Engineer: The target is a lipocalin-like domain-containing protein from Maribacter, possibly a single domain of it, and the design is a 90-residue minibinder.

Target sequence: MKLRFLIVLSMLFFACNTDDEPVIADAALEGEWQLLNVVCYCSFEPDTDFSLTKINFDTDRSRVTVIHDGQYSFFREAGEHFYGGQGDRIGFSDDTVYRFEVEGSLLTLTLQDNPEIADDEVTFVFKR

Starting binder: SRRAHRELVREFRRIAREMKRLPGLMARDRKFLKGLEELIDALAANPNLSKKEVVKLYKKFKRRQGLPPTKKEQRAMRKLRRAMLRYLRQ

The predicted pose of the binder on its target:
């Protein structure tokens, strides 16, 4: 490919990235949070212990790490997840989107409905 | 399409097989697998279902699962959701 074509392609790439670049999630998410409660139209198994689930936001790298010390998997499966932030929302590579709110020591993450496949609405309440 | 439908069934079968091979399956996980296998059988038997009909069967399966999910159920559900989205977007 000729050098002139490479330069033009690079310019188009920069323009597209500027327009489509996701907003970094609010720094208020930063750090470790422990699951306090789950709000849904549902019932839980009698041995449910929410406190066995913890998450850690690394907002500089747009990553959240999930830890489940029990048998249940709240929020997302254990491990590291990349996310993209925009406004009061974070999205993941599987097309799930959460609205977040931080008020003092409380974080809420509300799963947004995707009517294409019927994601049921659930709110996860974390504390620190 | 028929191709998209066959791929969906193939992916669901793969996910069920992967979960069956996991160590430490609980009674709850086996119930999940039974429901999933019933969904797969319904889909395989009806290759001409519309996307809306397929979503209806998938939603019925999802609604029968308990909360909270086990770790194995959560992993399986993530993979099933991804396969559904690929199917729907073709």
């Amino acid at each position: 490919m000729k050098l002139r074509f490479l330069i033009v392609l690079s310019m188009l790439f920069f323009a597209c990235n500027t327009d489509d670049e996701p907003v970094i999630a609010d720094a208020a998410l930063e750090g470790e949070w422990q699951l306090l409660n789950v709000v849904c139209y549902c019932s839980f198994e009698p041995d449910t212990d929410f406190s066995l689930t913890k998450i850690n936001f690394d907002t500089d790298r747009s990553r959240v790490t999930v830890i489940h010390d029990g048998q249940y998997s709240f929020f997302r499966e254990a491990g590291e997840h990349f996310y993209g932030g925009q406004g009061d929302r974070i999205g993941f590579s599987d097309d799930t989107v959460y609205r977040f709110e931080v008020e003092g020591s409380l974080l809420t993450l509300t799963l947004q409905d995707n009517p294409e496949i019927a994601d049921d609405e659930v709110t996860f309440v974390f504390k620190r | 399409s028929r191709r998209a439908h066959r791929e969906l069934v193939r992916e669901f079968r793969r996910i069920a097989r992967e979960m069956k091979r996991l160590p430490g399956l609980m009674a709850r996980d086996r119930k999940f697998l039974k429901g999933l296998e019933e969904l797969i059988d319904a889909l395989a038997a009806n290759p001409n279902l519309s996307k809306k009909e397929v979503v209806k069967l998938y939603k019925k399966f999802k609604r029968r699962q308990g909360l909270p999910p086990t770790k194995k159920e959560q992993r399986a559900m993530r993979k099933l959701r991804r396969a559904m989205l690929r199917y729907l977007r073709q």

What is the site like?

Analyst: It is mostly loops, with an aromatic patch and many acidic side chains. The binder meets it chiefly through its third and fourth helices and the loop joining them. Every structure and binding effect discussed here is computed, not measured.

Engineer: Would L67P count as an affinity-maturing substitution?

Analyst: No, predicted affinity falls sharply. Binder Leu67, in that connecting loop, rests against target Cys42, and the mutant has no reliable bound position. Proline restricts the backbone, which this version of the loop may tolerate poorly.

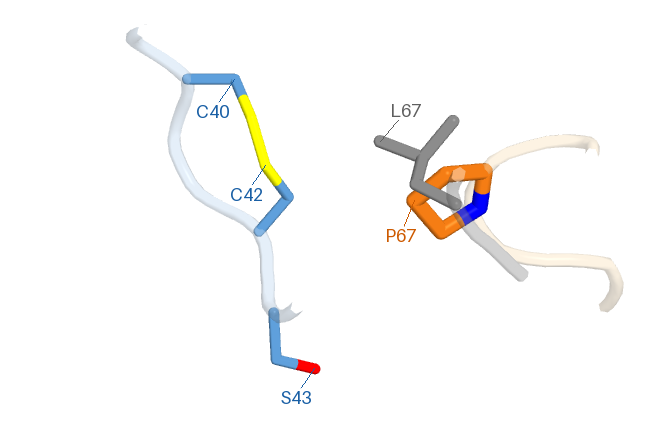
L67P is overlaid on the earlier pose near target Cys40, Cys42 and Ser43, with the old side chain gray, the new one orange and target residues blue. Dashes in these pictures mark polar contacts in a single prediction; some don't hold up in repeat predictions, and the text doesn't count them.

Engineer: Would you expect K71R+R89G to loosen the binder's hold?

Analyst: Yes, the modelled hold loosens greatly, leaving the placement uncertain. Binder Lys71, in the loop, hydrogen-bonds to the backbone of target His68, Gly70 and Gln71. Binder Arg89, in helix 4, forms salt bridges with target Asp95 and Glu116, which glycine cannot make. Either substitution could be responsible.

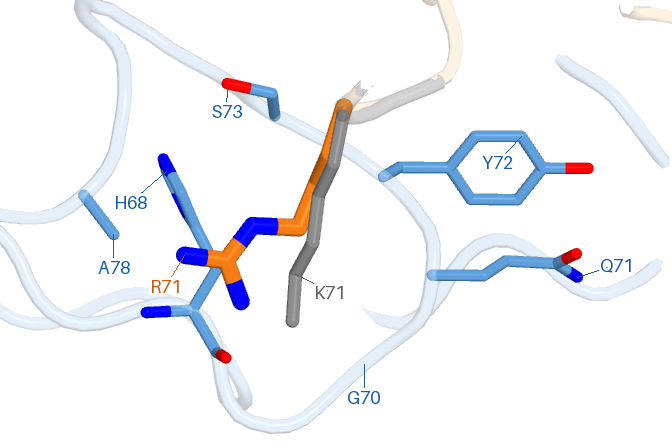
K71R is overlaid on the earlier pose beside target His68, Gly70 and Gln71.

Engineer: How does K71L compare with the working design?

Analyst: It probably underperforms by a wide margin, and no dependable complex emerges. Leucine lacks the amino group that lysine offers to the backbone carbonyls of target His68 and Gly70, so it may remove a polar anchor.

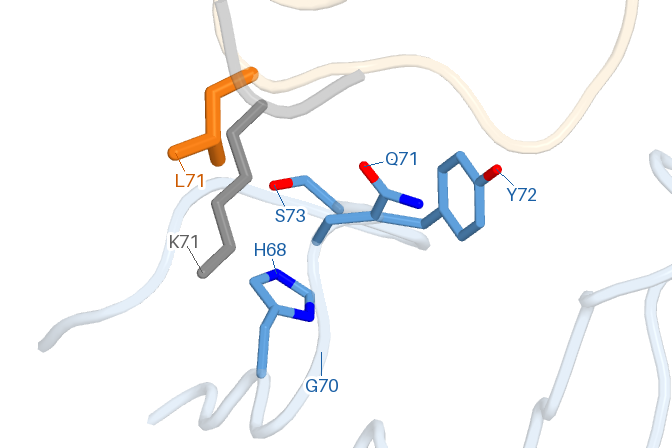
K71L appears with target His68, Gly70 and Gln71.

Engineer: Does R63V+L67V damage binding?

Analyst: It does; predicted binding suffers badly, with no clear docking arrangement. Valine cannot reproduce the salt bridge from binder Arg63, in helix 3, to target Asp120, and it has less reach than binder Leu67 toward target Cys42. The two effects cannot be separated.

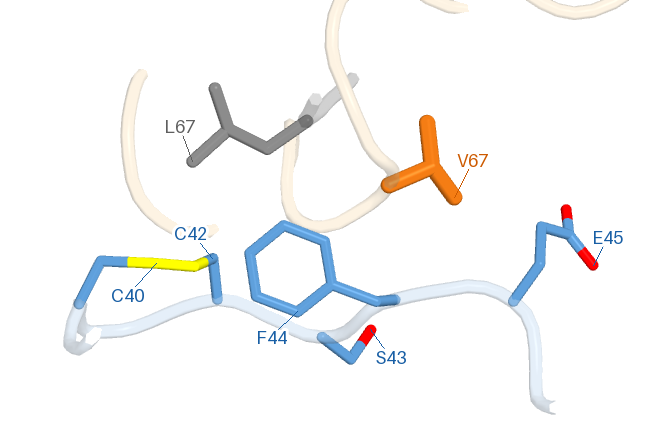
L67V is shown near target Cys42, Ser43 and Phe44.

Engineer: How does the K62V mutant bind?

Analyst: Far more weakly than the working design, by prediction, and its placement is unresolved. Binder Lys62, in helix 3, only grazes target Ile117, Ala118 and Asp119, so direct contacts don't explain this. Lost charge attraction or valine's poor fit to helices might contribute.

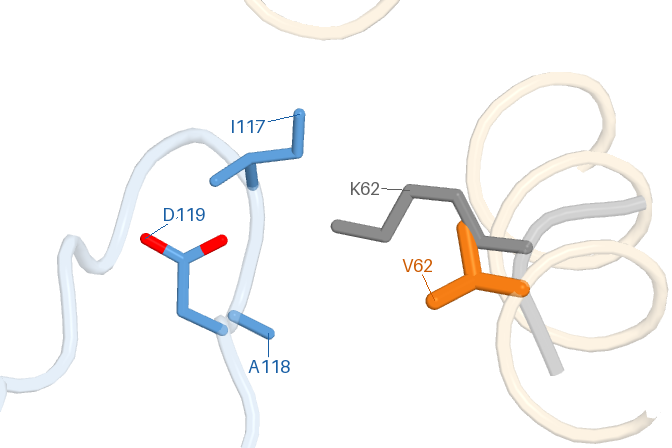
K62V is shown beside target Ile117, Ala118 and Asp119.

Engineer: Would R75P mature affinity?

Analyst: Yes, computed affinity improves, and this mutant becomes the working design. Both arginine and proline lie against target Glu77, while binder Arg81 loses its packing with target Ile117, so the contacts offer no explanation. Proline, early in helix 4, may help set the backbone as it leaves the loop.

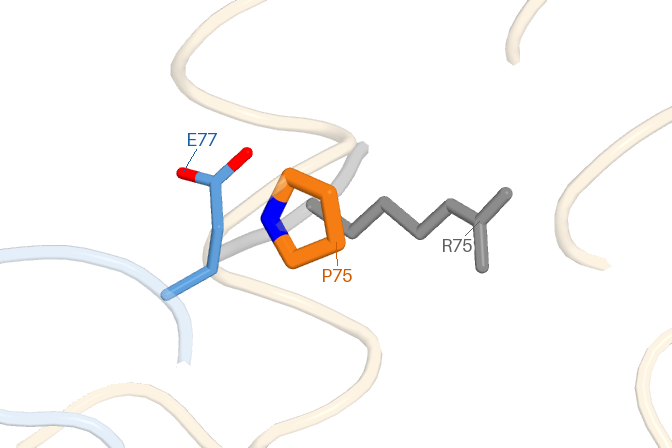
R75P is shown with target Glu77.

Engineer: With Pro75 in the binder, would L67P loosen the hold?

Analyst: No, the expected hold is about unchanged, and the working design keeps Leu67. Proline still touches target Cys42 but lacks leucine's backbone hydrogen bond to target Glu45, which also loses its salt bridge with binder Arg28. The contrast with the earlier L67P suggests that position 75 affects what the loop accepts.

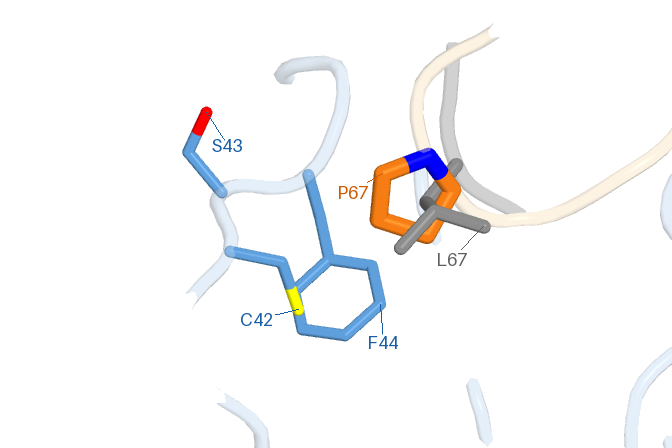
L67P appears beside target Cys42, Ser43 and Phe44.

Engineer: How do you rate Q74E+L85V against the working design?

Analyst: It probably performs far worse, and cannot be placed with confidence. In helix 4, binder Gln74 hydrogen-bonds to the backbone of target Ser73 and Phe75 and lies against target Glu77, which could repel a glutamate. Binder Leu85 covers target Glu116 and Ile117, where valine may fall short. Either or both could matter.

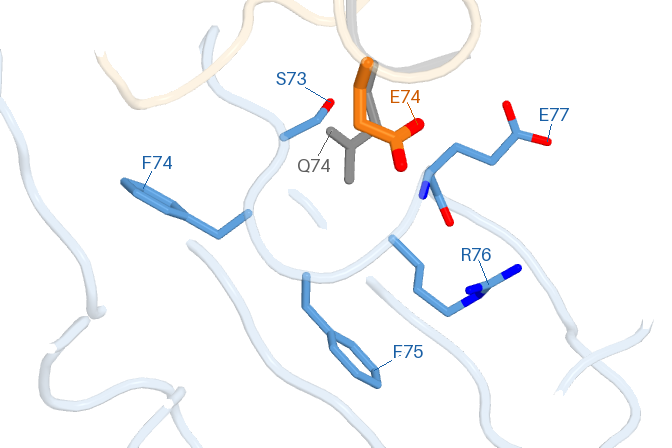
Q74E is shown among target Ser73, Phe75, Arg76 and Glu77.

Engineer: Is L67G+P69Y harmful to binding?

Analyst: It isn't; predicted binding improves, and both substitutions carry forward. Binder Gly67 only brushes target Cys42 and Ser43, while binder Tyr69 keeps the backbone hydrogen bond to target Ser73. Links from binder Arg28 to target Glu45 and from binder Gln74 to target Phe75 disappear. The contacts don't account for the gain, though either substitution might let the loop settle more comfortably.

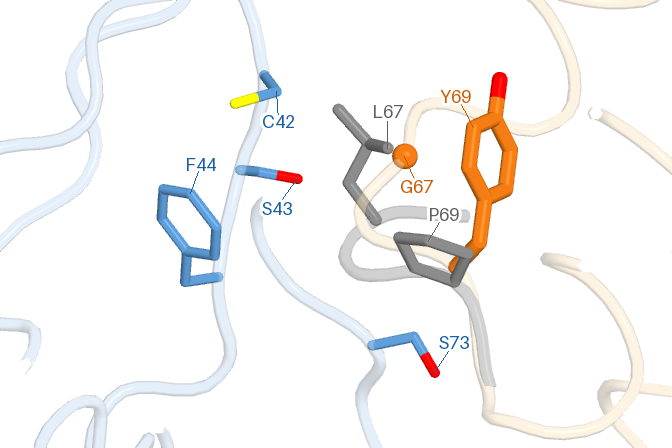
L67G+P69Y is shown with target Cys42, Ser43, Phe44 and Ser73.

Engineer: Describe how the L85K mutant binds.

Analyst: It is predicted to bind much more weakly, without a trustworthy pose. Binder Leu85 sits against target Ile117. Despite the acidic residues nearby, this spot seems to prefer a hydrophobic partner to another positive charge.

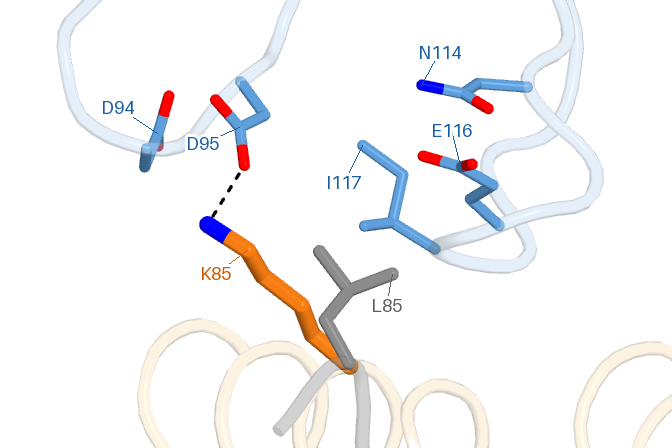
L85K appears near target Asp95, Glu116 and Ile117.

Engineer: Is K59I an affinity-maturing change?

Analyst: No, it erodes computed affinity. Either residue at this helix 3 position contacts target Ala118, but binder Arg89 stops packing against target Glu116. Removing a positive charge beside an acidic target loop may also cost something.

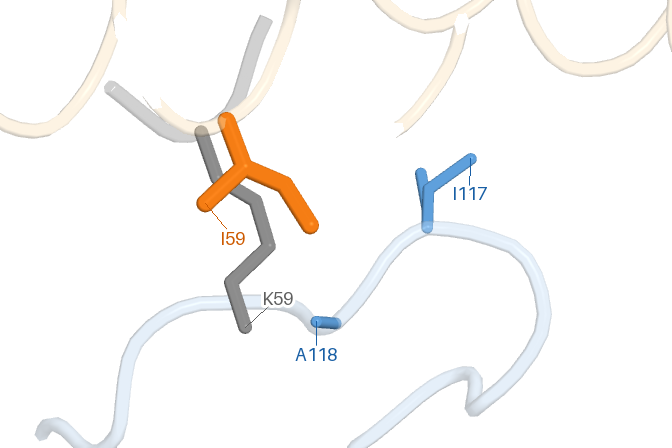
K59I is shown beside target Ile117 and Ala118.

Engineer: Would K71G+Q74R loosen the hold?

Analyst: Yes, severely in the prediction, which settles on no convincing complex. Glycine has no side chain to replace binder Lys71 against target His68 and Gly70, and arginine adds bulk where binder Gln74 meets target Ser73 and Glu77. This pair alone cannot apportion the loss.

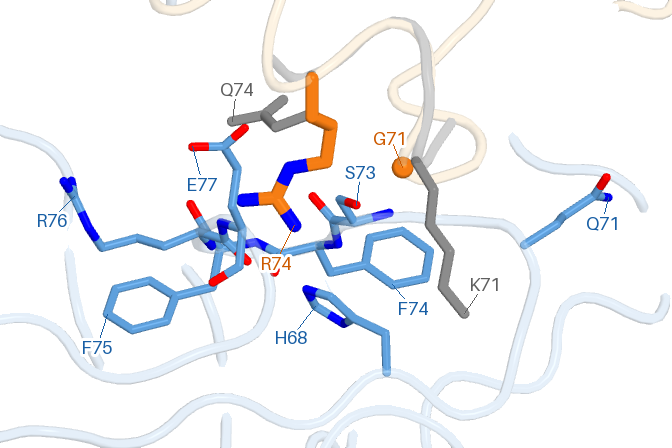
K71G+Q74R is overlaid on the earlier pose near target His68, Gln71, Ser73 and Glu77.

Engineer: Evaluate G67P against the working design.

Analyst: It probably outperforms it, and it is kept. Proline packs against target Cys42, which glycine hardly reached. Its ring supplies nonpolar surface and may steady a loop that now has tyrosine at 69 and is followed by proline at 75. Its value evidently depends on those neighbours.

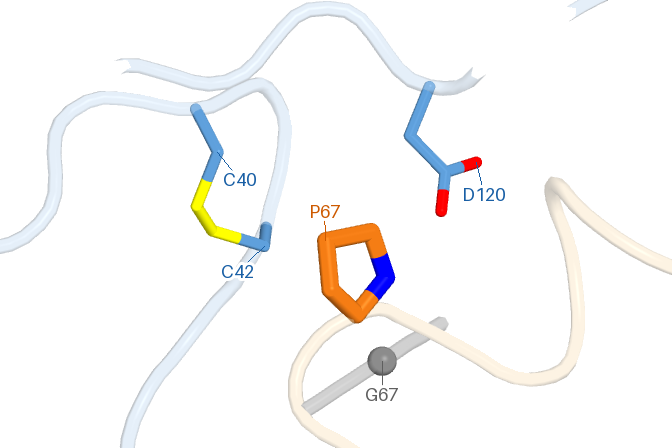
G67P appears with target Cys40, Cys42 and Asp120.

Engineer: Does Y69S hurt binding?

Analyst: It doesn't; modelled binding is about stable, and the working design retains Tyr69. Serine keeps the backbone bond to target Ser73 and touches target Phe74, and gains elsewhere include a salt bridge from binder Lys62 to target Asp119. However, binder Pro68 leaves target Phe44, Tyr72 and Phe74, so the changes may cancel.

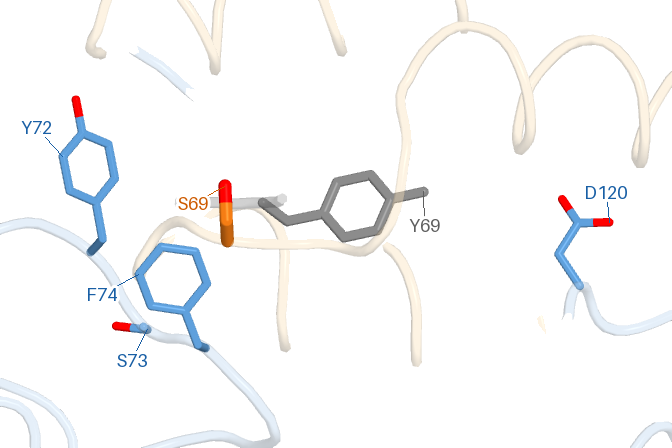
Y69S is shown near target Tyr72, Ser73 and Phe74.

Engineer: And how does the Y69L mutant bind?

Analyst: More weakly than the working design, the prediction says. The backbone bond to target Ser73 persists, but leucine adds no contact, and binder Lys62 loses a hydrogen bond to the backbone of target Ala118. Hydrophobicity alone seems insufficient here.

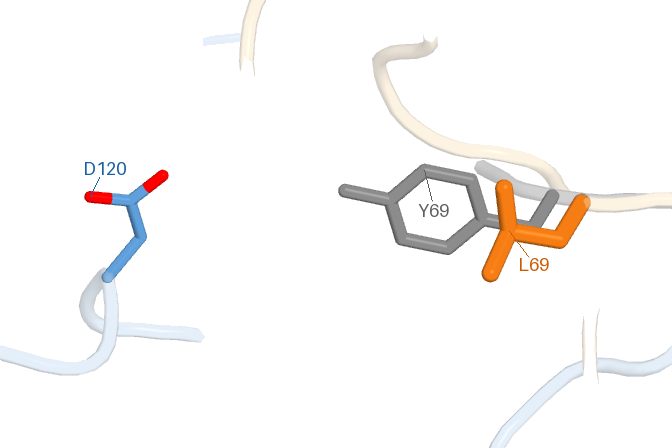
Y69L is shown with target Asp120.

Engineer: Would P68N be considered affinity-maturing?

Analyst: No, expected affinity drops steeply. Binder Pro68 nestles against target Phe44, Tyr72 and Phe74, whereas asparagine reaches only Phe44. A polar, more flexible residue probably covers this aromatic patch poorly. New contacts, including a salt bridge from binder Arg28 to target Glu45, don't compensate.

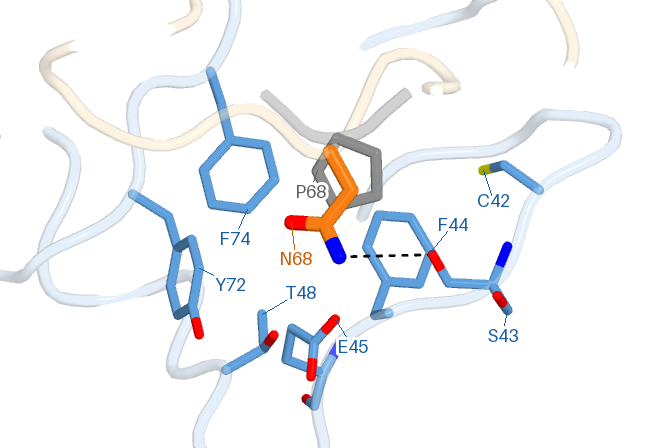
P68N appears among target Phe44, Tyr72 and Phe74.

Engineer: Do you expect Y69Q to loosen the hold?

Analyst: No, it tightens the predicted hold and joins the working design. Glutamine keeps the backbone bond to target Ser73, adds a hydrogen bond to the backbone of target Ser43, and lies against target Phe44 and Phe74 as binder Pro68 gives up the aromatic patch. Binder Lys62 also pairs with target Asp119, binder Met26 reaches target Tyr72, and binder Pro67 reaches target Val122. Serine produces a similar rearrangement, so glutamine's longer polar reach may make the difference.

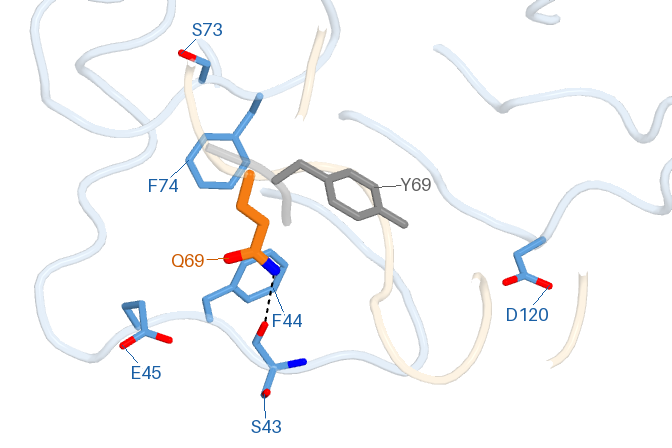
Y69Q is shown with target Ser43, Phe44, Ser73 and Phe74.

Engineer: How does Q74R alone compare with the working design?

Analyst: It probably underperforms heavily. Arginine adds a hydrogen bond to the backbone of target Phe75 but loses glutamine's packing against target Ser73, and binder Arg81 comes away from target Thr96. Those shifts hardly explain so large a drop; the bigger side chain may simply fit poorly.

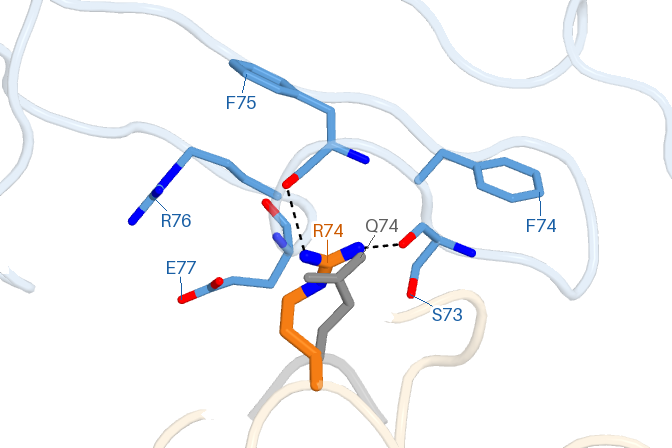
Q74R appears beside target Ser73, Phe75, Arg76 and Glu77.

Engineer: Which design comes out best overall?

Analyst: The one carrying L67P+P69Q+R75P relative to the start. It is predicted to bind far better than the starting binder, with a confidently modelled interface.

Final sequence: SRRAHRELVREFRRIAREMKRLPGLMARDRKFLKGLEELIDALAANPNLSKKEVVKLYKKFKRRQGPPQTKKEQPAMRKLRRAMLRYLRQ

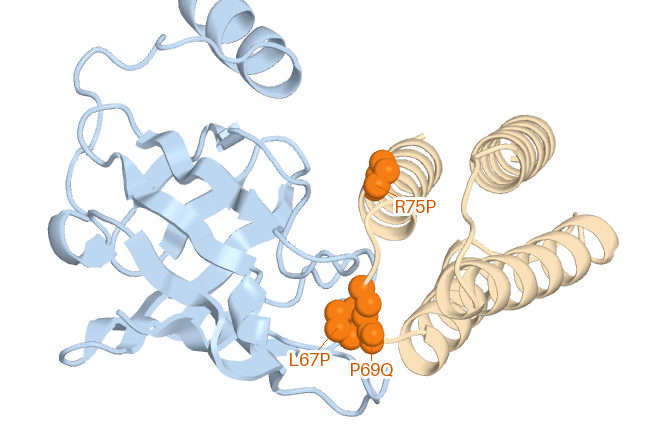
The whole final complex shows the target in pale blue and the binder in pale orange, with side chains that differ from the start as orange spheres.

Engineer: What does this target want from a binder?

Analyst: The predictions favor a binder loop fitted to the target's exposed backbone and aromatic patch. That means proline at 67 against target Cys42, a long, neutral polar glutamine at 69 reaching target Ser43, Phe44 and Phe74, and lysine at 71 bonding to the backbone at target Gly70. Binder Gln74 and Pro75 continue the interface into helix 4. Proline at 67 depends on context, helping only as a replacement for glycine once positions 69 and 75 have changed.

Around that loop, they favor keeping binder Lys59, Lys62, Arg78, Arg81 and Arg89 toward the acidic surface, although the case for the arginines rests mainly on contacts, and hydrophobic binder Leu85 against target Ile117. They argue against aliphatic replacements for the binder's lysines at 59, 62 and 71, asparagine for its Pro68, leucine at 69, arginine at 74 and lysine at 85. Even on this acidic target, positive charge appears useful only where the side chain also fits.